Client: The target is the urease accessory protein UreE from Lentisphaerota: MLIEKIIDLTEINDNSSSRKKDTVFLEWYELAKKVLRKTSQYGLDVGIKLPLDSRHLRDGDIIFVSDDLILTVSVNLCKCLSIIWNNPFELAKISYETGNRHAPLFISQNNERELLIPYDPIIFDLFKKQFCHVTEVESRLTRPLSSNIAAHSH

The starting nanobody, numbered sequentially along its chain, is: EVQLVESGGGLVEAGGSLRLSCVASGLTSLIYAMAWFRQVPGQEREFVSHINWDDGSTYYADSVKGRFTISRDNAKNAMYLQMNELKPDDTAVYYCAATIVGRPGYTRPAYYDFWGQGTQVTVSS

Folding the sequences together gives this model.
């Protein structure tokens, strides 16, 4: 099936509760892509071709709706660095050091004081020396603080 | 959009019972699953129970198995939590949560897209 737009929730007719609910799984670095080919959880061959002026895909986006099917996007869990900050100066230092290393930075869905970076053993070792609350976690990288995701993936 | 409103919280003596309700409104046909979480001040939200909206399957945290029962009424777009044999350790703000996405990790708060405002449950000894 071909997907050419992201469905706005206002477009959805709430006339059926019997729709099958299927999912396309993406890596965090695929969210910025306009062209993707995926197999859904239930085996659908899904081609995504978004207009160049479309916004990026997001975790939880609906990409297809019919009377019989809803197809959504889910971002996979991945290994991350978790950095907990306690004050604005610490937040600024983490953001600066992450940007200086050209690493993508995310806000956690679970904790407003938690920043996430895709796992990198060099950054992990360096940040453990500079910041108090740096741990390894599994998480979904869904809320980017920067636009770097697309810029670093070409 | 899905809006969630909890009710049924209150003060109860240890060993007593309460029934929490969560009414969903808006695009309720999108709901894949719903859950109850609870939170004590200074702690992270703790998973309590989960119900899959399609097949009705249920899951419980070990701390509440045998005492709590989750159920649903699809006609009313409502989820319920029957809490029996309540203990002081069950004191918390209880939150209703929902997701439109089928994926693993249903015990994690990040799995859920929509949240209610919470209802206080207090169990006295």
């Amino acid at each position: 099936m071909l997907i050419e737009k992201i469905i706005d929730l206002t477009e959805i007719n709430d006339n059926s509760s019997s729709r099958k609910k299927d999912t396309v799984f993406l890596e965090w670095y695929e969210l910025a892509k306009k062209v993707l080919r995926k197999t859904s959880q239930y085996g659908l061959d899904v081609g995504i071709k978004l207009p160049l002026d479309s916004r990026h895909l997001r975790d939880g986006d609906i990409i297809f709706v019919s009377d019989d099917l809803i197809l959504t996007v889910s971002v996979n869990l991945c290994k991350c660095l978790s950095i907990i900050w306690n004050n604005p100066f610490e937040l600024a230092k983490i953001s600066y050091e992450t940007g200086n290393r050209h690493a993508p930075l995310f806000i956690s869905q679970n904790n407003e004081r938690e920043l996430l970076i895709p796992y990198d053993p060099i950054i992990f070792d360096l940040f453990k020396k500079q910041f108090c609350h740096v741990t390894e976690v599994e998480s979904r990288l869904t809320r980017p603080l920067s636009s770097n995701i697309a810029a670093h993936s070409h | 959009e899905v809006q969630l409103v909890e009710s049924g919280g209150g003060l109860v003596e240890a060993g007593g019972s309460l029934r929490l309700s969560c009414v969903a409104s808006g695009l309720t046909s999108l709901i894949y699953a719903m859950a109850w979480f609870r939170q004590v001040p200074g702690q992270e939200r703790e998973f309590v129970s989960h119900i899959n909206w399609d097949d009705g399957s249920t899951y419980y945290a070990d701390s509440v198995k045998g005492r709590f029962t989750i159920s649903r009424d699809n006609a009313k777009n409502a989820m319920y939590l029957q809490m029996n044999e309540l203990k002081p350790d069950d004191t918390a703000v209880y939150y209703c949560a929902a997701t439109i996405v089928g994926r693993p990790g249903y015990t994690r708060p990040a799995y859920y897209d929509f949240w209610g405002q919470g209802t206080q449950v207090t169990v006295s000894s």

Consultant: Every structure and outcome here is a computed prediction, and none is confirmed by experiment.

Client: What does changing the binder's tyrosine 111 to aspartate do?

Consultant: The design is predicted to bind more tightly and becomes the baseline for further replacements. Tyr111, in CDR3, has no stable partner, whereas aspartate forms a salt bridge with target Arg140. That charge pairing probably helps, though contacts also change elsewhere, notably around CDR1.

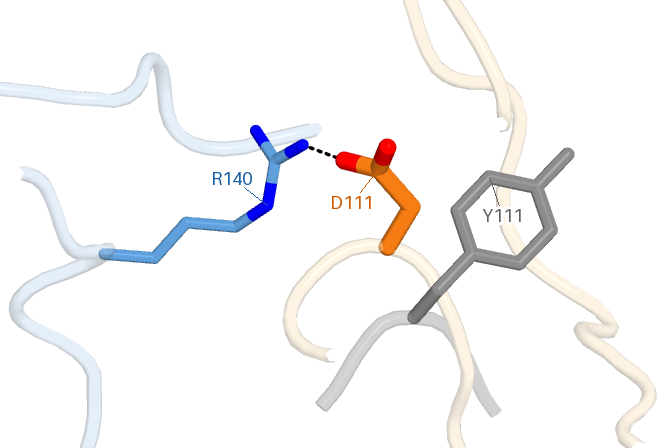
Tyrosine 111 to aspartate, with the old side chain gray, the new one orange and target Arg140 blue. Here and below, any dashes link polar atoms that lie close in one sampled model; only those that persist from model to model count as bonds in the text.

Client: And aspartate 111 to arginine?

Consultant: The predicted effect is strongly negative. No reliable binding arrangement emerges, plausibly because a positive charge replaces the acid that pairs with target Arg140.

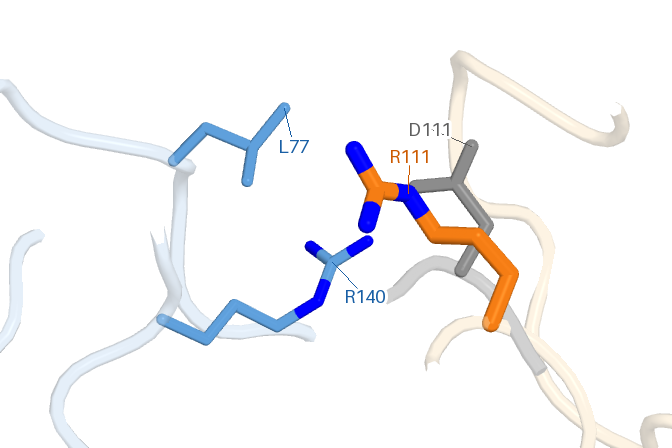
Aspartate 111 to arginine, with target Leu77 and Arg140.

Client: What about arginine 103 to histidine, also in CDR3?

Consultant: This design is predicted to bind more weakly. Arg103 forms a salt bridge with target Asp59 and a hydrogen bond with target Ser74. Histidine, shorter and mostly neutral, makes neither and only grazes the surface.

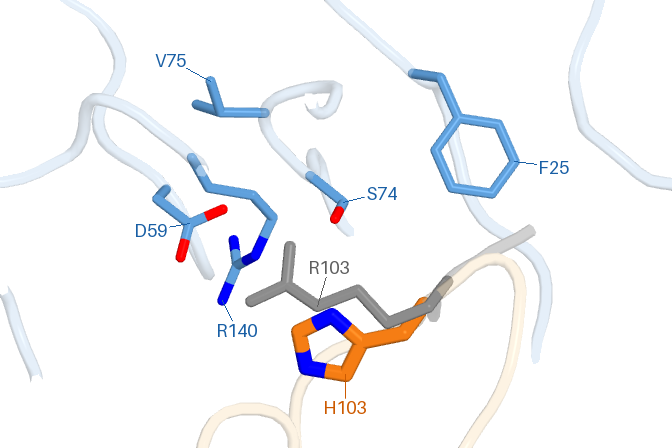
Arginine 103 to histidine, with target Asp59, Ser74 and Arg140.

Client: How does alanine 110 to serine fare?

Consultant: Its predicted effect is positive, so Ser110 joins the baseline. Both versions of this CDR3 residue just brush target Asn110 and Arg140, and serine also skims target Gln109. Such faint contacts do not explain the gain.

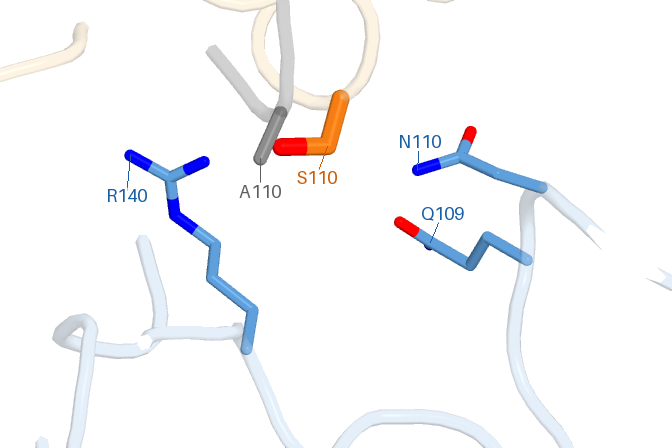
Alanine 110 to serine, with target Gln109, Asn110 and Arg140.

Client: Suppose we change arginine 103 to serine?

Consultant: The nanobody is predicted to bind much more weakly. It cannot be placed on the target with confidence. Serine is probably too short to reach arginine's partners, and it has no charge to offer target Asp59.

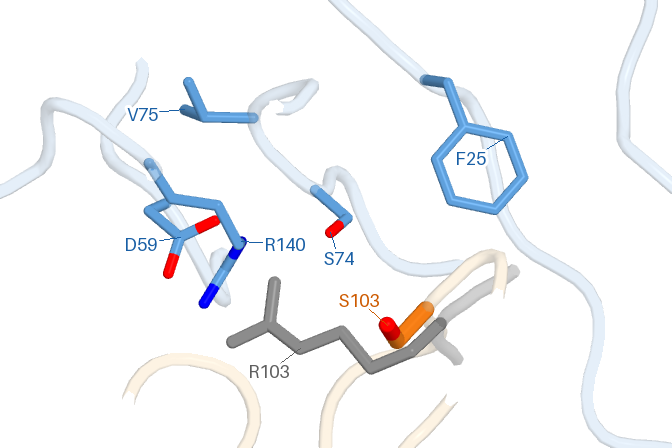
Arginine 103 to serine, with target Asp59, Ser74 and Arg140.

Client: What comes of aspartate 113 to histidine?

Consultant: Tighter binding is predicted, making this the new baseline. Asp113, late in CDR3, has no consistent contact, while histidine rests against target Asp59 and hydrogen-bonds to it. A hydrogen-bond donor likely suits that acid better than another negative charge does. The binder also shifts, and its framework residues Glu44 and Arg45 gain hydrogen bonds to target Asn110, so the benefit may not be purely local.

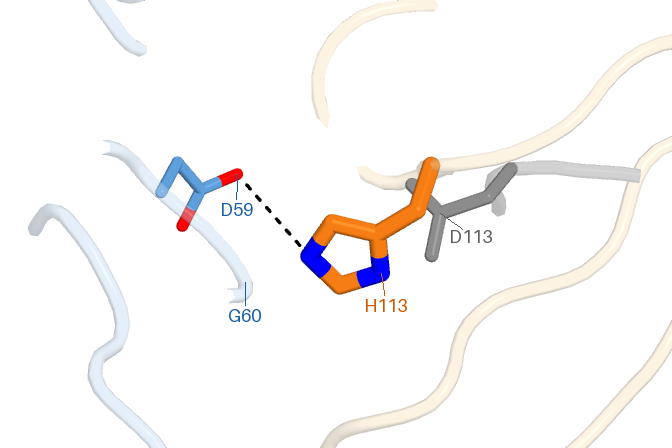
Aspartate 113 to histidine, with target Asp59 and Gly60.

Client: And serine 110 to arginine?

Consultant: That has a large negative predicted effect. In the shifted baseline, Ser110 hydrogen-bonds to the target's Ser139 and Arg140 backbone. Arginine keeps the first bond and adds a salt bridge to target Glu114, but loses the second, and the framework bonds to target Asn110 disappear. Its bulk may disturb the fit.

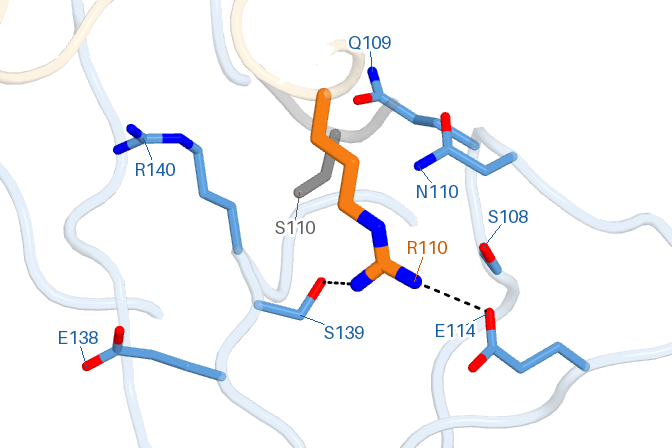
Serine 110 to arginine, with target Asn110, Glu114, Ser139 and Arg140.

Client: In CDR1, what about serine 29 to threonine?

Consultant: Predicted binding is about the same, and Ser29 stays. Threonine gives up the hydrogen bonds to target Asp14 but lies against target Asn15 and Ser16, keeping the backbone bond to target Lys21. The exchange seems roughly even.

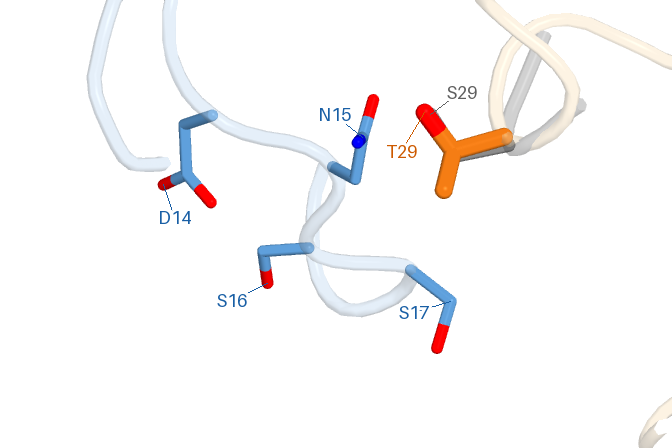
Serine 29 to threonine, with target Asp14, Asn15 and Ser16.

Client: What does arginine 108 to lysine do in CDR3?

Consultant: The predicted effect is negative. Arg108 lies against target Leu77 and Glu138, forming both a salt bridge with the glutamate and a hydrogen bond to its backbone. Lysine retains only the leucine contact, suggesting that charge alone cannot replace arginine's broad guanidinium group.

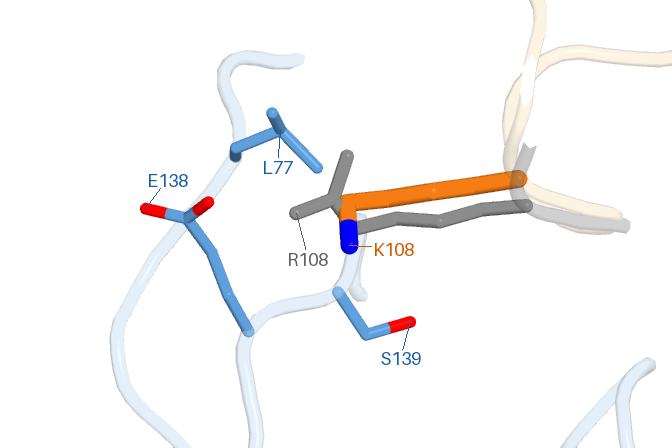
Arginine 108 to lysine, with target Leu77, Glu138 and Ser139.

Client: And arginine 108 to leucine?

Consultant: This too is predicted to bind more weakly. Leucine still meets target Leu77, but a hydrocarbon side chain cannot supply the polar bonds to target Glu138.

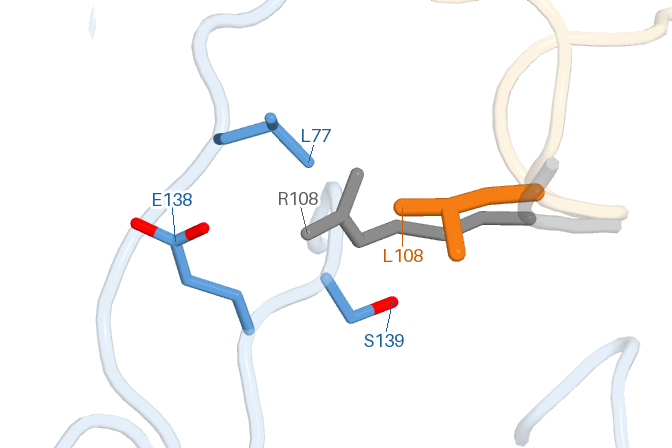
Arginine 108 to leucine, with target Leu77, Glu138 and Ser139.

Client: How about valine 101 to proline?

Consultant: Far weaker binding is predicted. Val101, in CDR3, nestles against target Thr23 and Thr72. With proline the binder sits differently, and this residue meets target Gly60 and Ile62 instead. Proline's ring restricts the backbone and may reshape the loop.

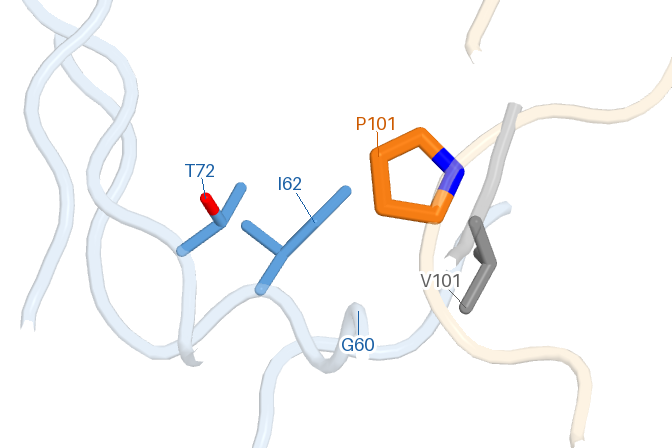
Valine 101 to proline, with the old binder overlaid on the new pose beside target Gly60, Ile62 and Thr72.

Client: What happens with arginine 108 to tyrosine?

Consultant: The design is predicted to bind more weakly than the baseline. Tyrosine keeps the contact with target Leu77 and loses target Glu138, just as lisine and leucine do, which points to the glutamate as the partner that matters.

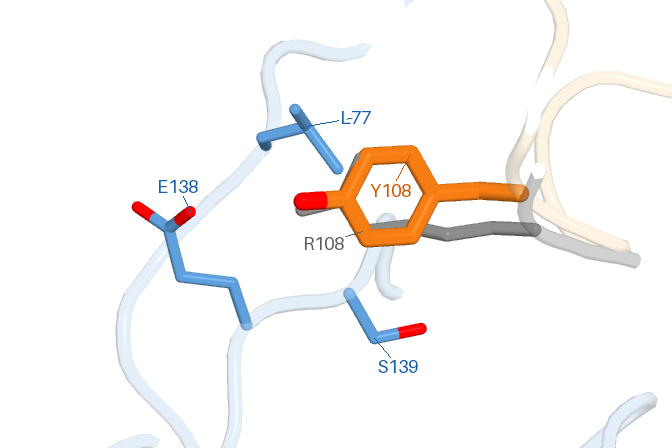
Arginine 108 to tyrosine, with target Leu77, Glu138 and Ser139.

Client: And tyrosine 112 to serine?

Consultant: Here the predicted effect is negative. Either residue makes only glancing contact with target Gln109, so the contacts offer no explanation. The ring might support the shape of CDR3 itself.

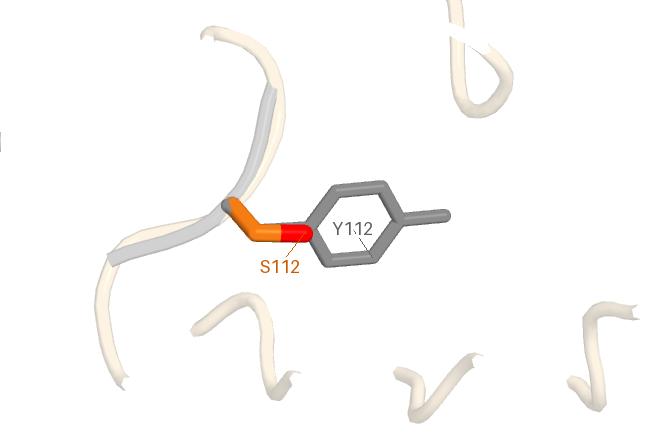
Tyrosine 112 to serine, with no target residue near enough to draw.

Client: What about arginine 103 to valine?

Consultant: It is predicted to bind much more weakly. Valine still leans on target Arg140 but loses the bonds to target Asp59 and Ser74. Removing a positive charge from beside the target's arginine apparently does not make up for them.

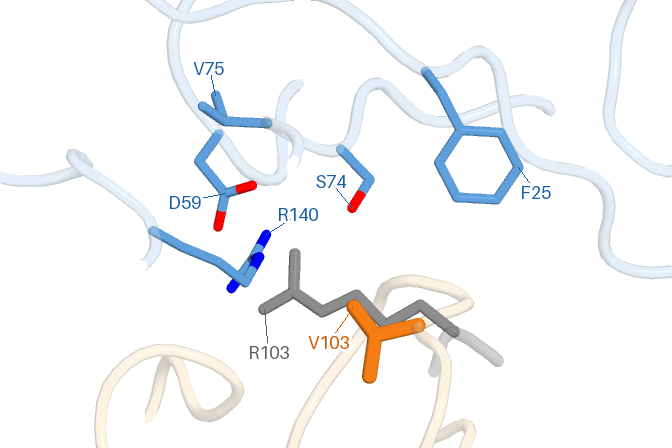
Arginine 103 to valine, with target Asp59, Ser74 and Arg140.

Client: How does serine 110 to asparagine compare?

Consultant: The predicted effect is about neutral, so the baseline keeps serine. Asparagine preserves the hydrogen bond to target Ser139 and trades target Arg140 for bonds to the target's Ser108 and Gln109 backbone. A modest polar side chain seems acceptable here.

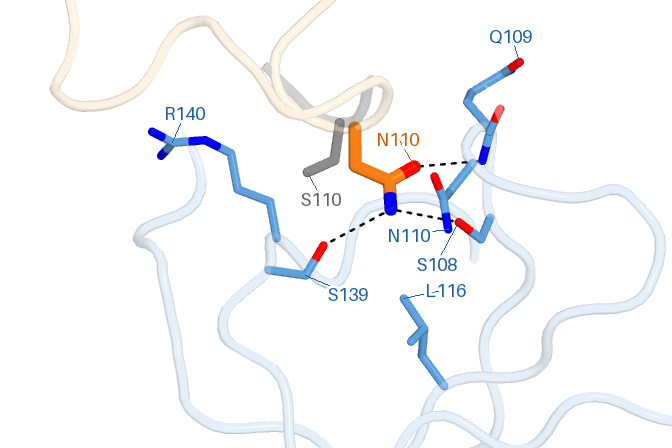
Serine 110 to asparagine, with target Ser108, Gln109, Ser139 and Arg140.

Client: And tyrosine 112 to histidine?

Consultant: Weaker binding is predicted. Histidine gains a backbone hydrogen bond to target Gln109, which tyrosine only brushes, but the binder's Glu44, Val101 and Pro104 each lose a contact. As with serine, removing tyrosine may unsettle the loop.

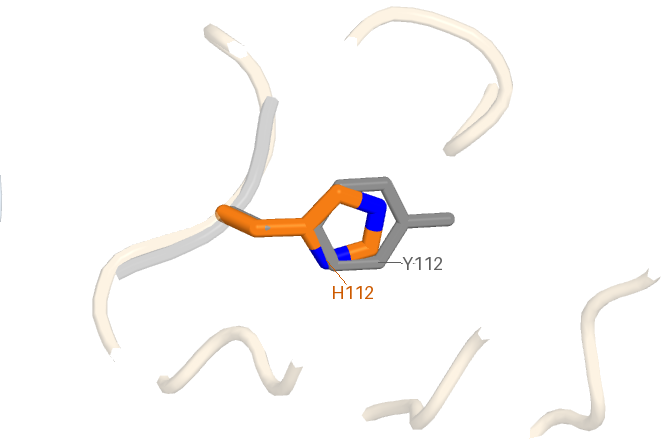
Tyrosine 112 to histidine, with no target residue near enough to draw.

Client: What does proline 109 to glutamine do?

Consultant: The predicted effect is sharply negative. Pro109, in CDR3, sits against target Gln109 and Asn110. Glutamine touches only the latter, and the framework's hydrogen bonds to that asparagine vanish. Proline's rigidity probably holds this region in place.

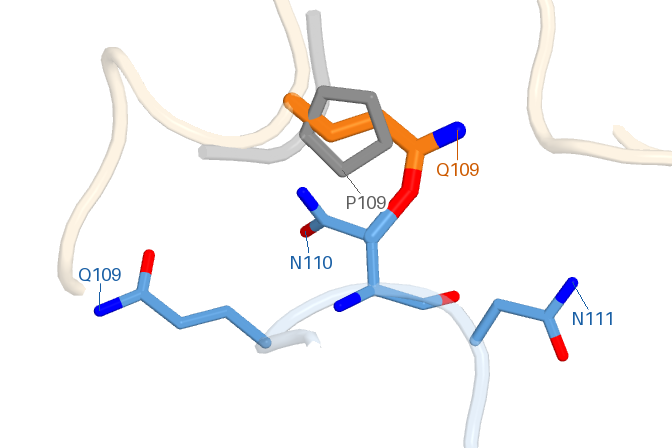
Proline 109 to glutamine, with target Gln109, Asn110 and Asn111.

Client: And glycine 102 to aspartate?

Consultant: Predicted binding hardly changes, and glycine remains. This CDR3 position skims target Phe25 and Gln41 either way, and the added acid finds no bonding partner.

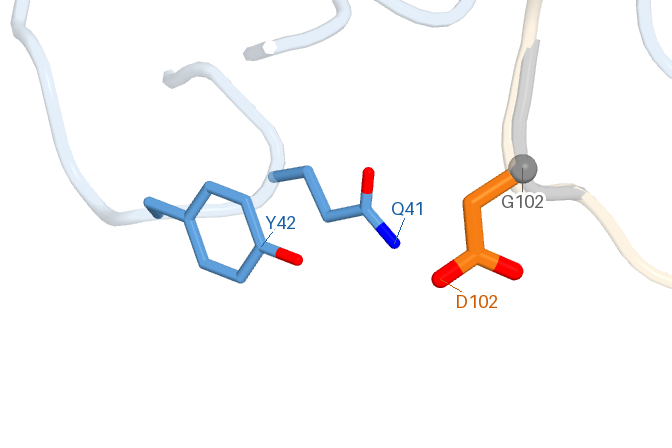
Glycine 102 to aspartate, with target Gln41 and Tyr42.

Client: Which design is best overall?

Consultant: The one combining tyrosine 111 to aspartate, alanine 110 to serine and aspartate 113 to histidine. It is predicted to bind far more tightly than the starting nanobody, and its interface is modelled with confidence: EVQLVESGGGLVEAGGSLRLSCVASGLTSLIYAMAWFRQVPGQEREFVSHINWDDGSTYYADSVKGRFTISRDNAKNAMYLQMNELKPDDTAVYYCAATIVGRPGYTRPSDYHFWGQGTQVTVSS

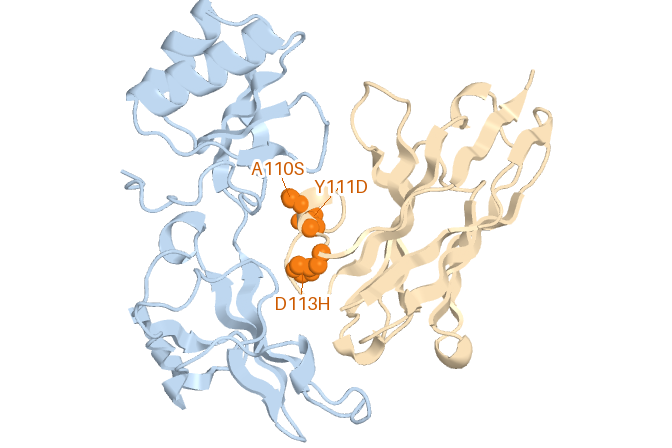
The final complex, with the target pale blue, the binder pale orange and the replaced side chains as orange spheres.

Client: What does this target want from a binder?

Consultant: The predictions favor a CDR3 that complements the target's charged residues: an acid at 111 for Arg140, arginine at 103 and histidine at 113 for Asp59, and arginine at 108 for Glu138. They also favor a small polar residue at binder position 110, with Val101, Pro109 and Tyr112 retained. In CDR1, Leu27 and Leu30 cover hydrophobic target residues, while framework Glu44 and Arg45 hold target Asn110. Binder positions 29 and 102 tolerate the replacements tried.

The predictions argue against arginine at 110 or 111, proline at 101, and giving up the arginine at 103 or 108, where even lysine falls short at the latter.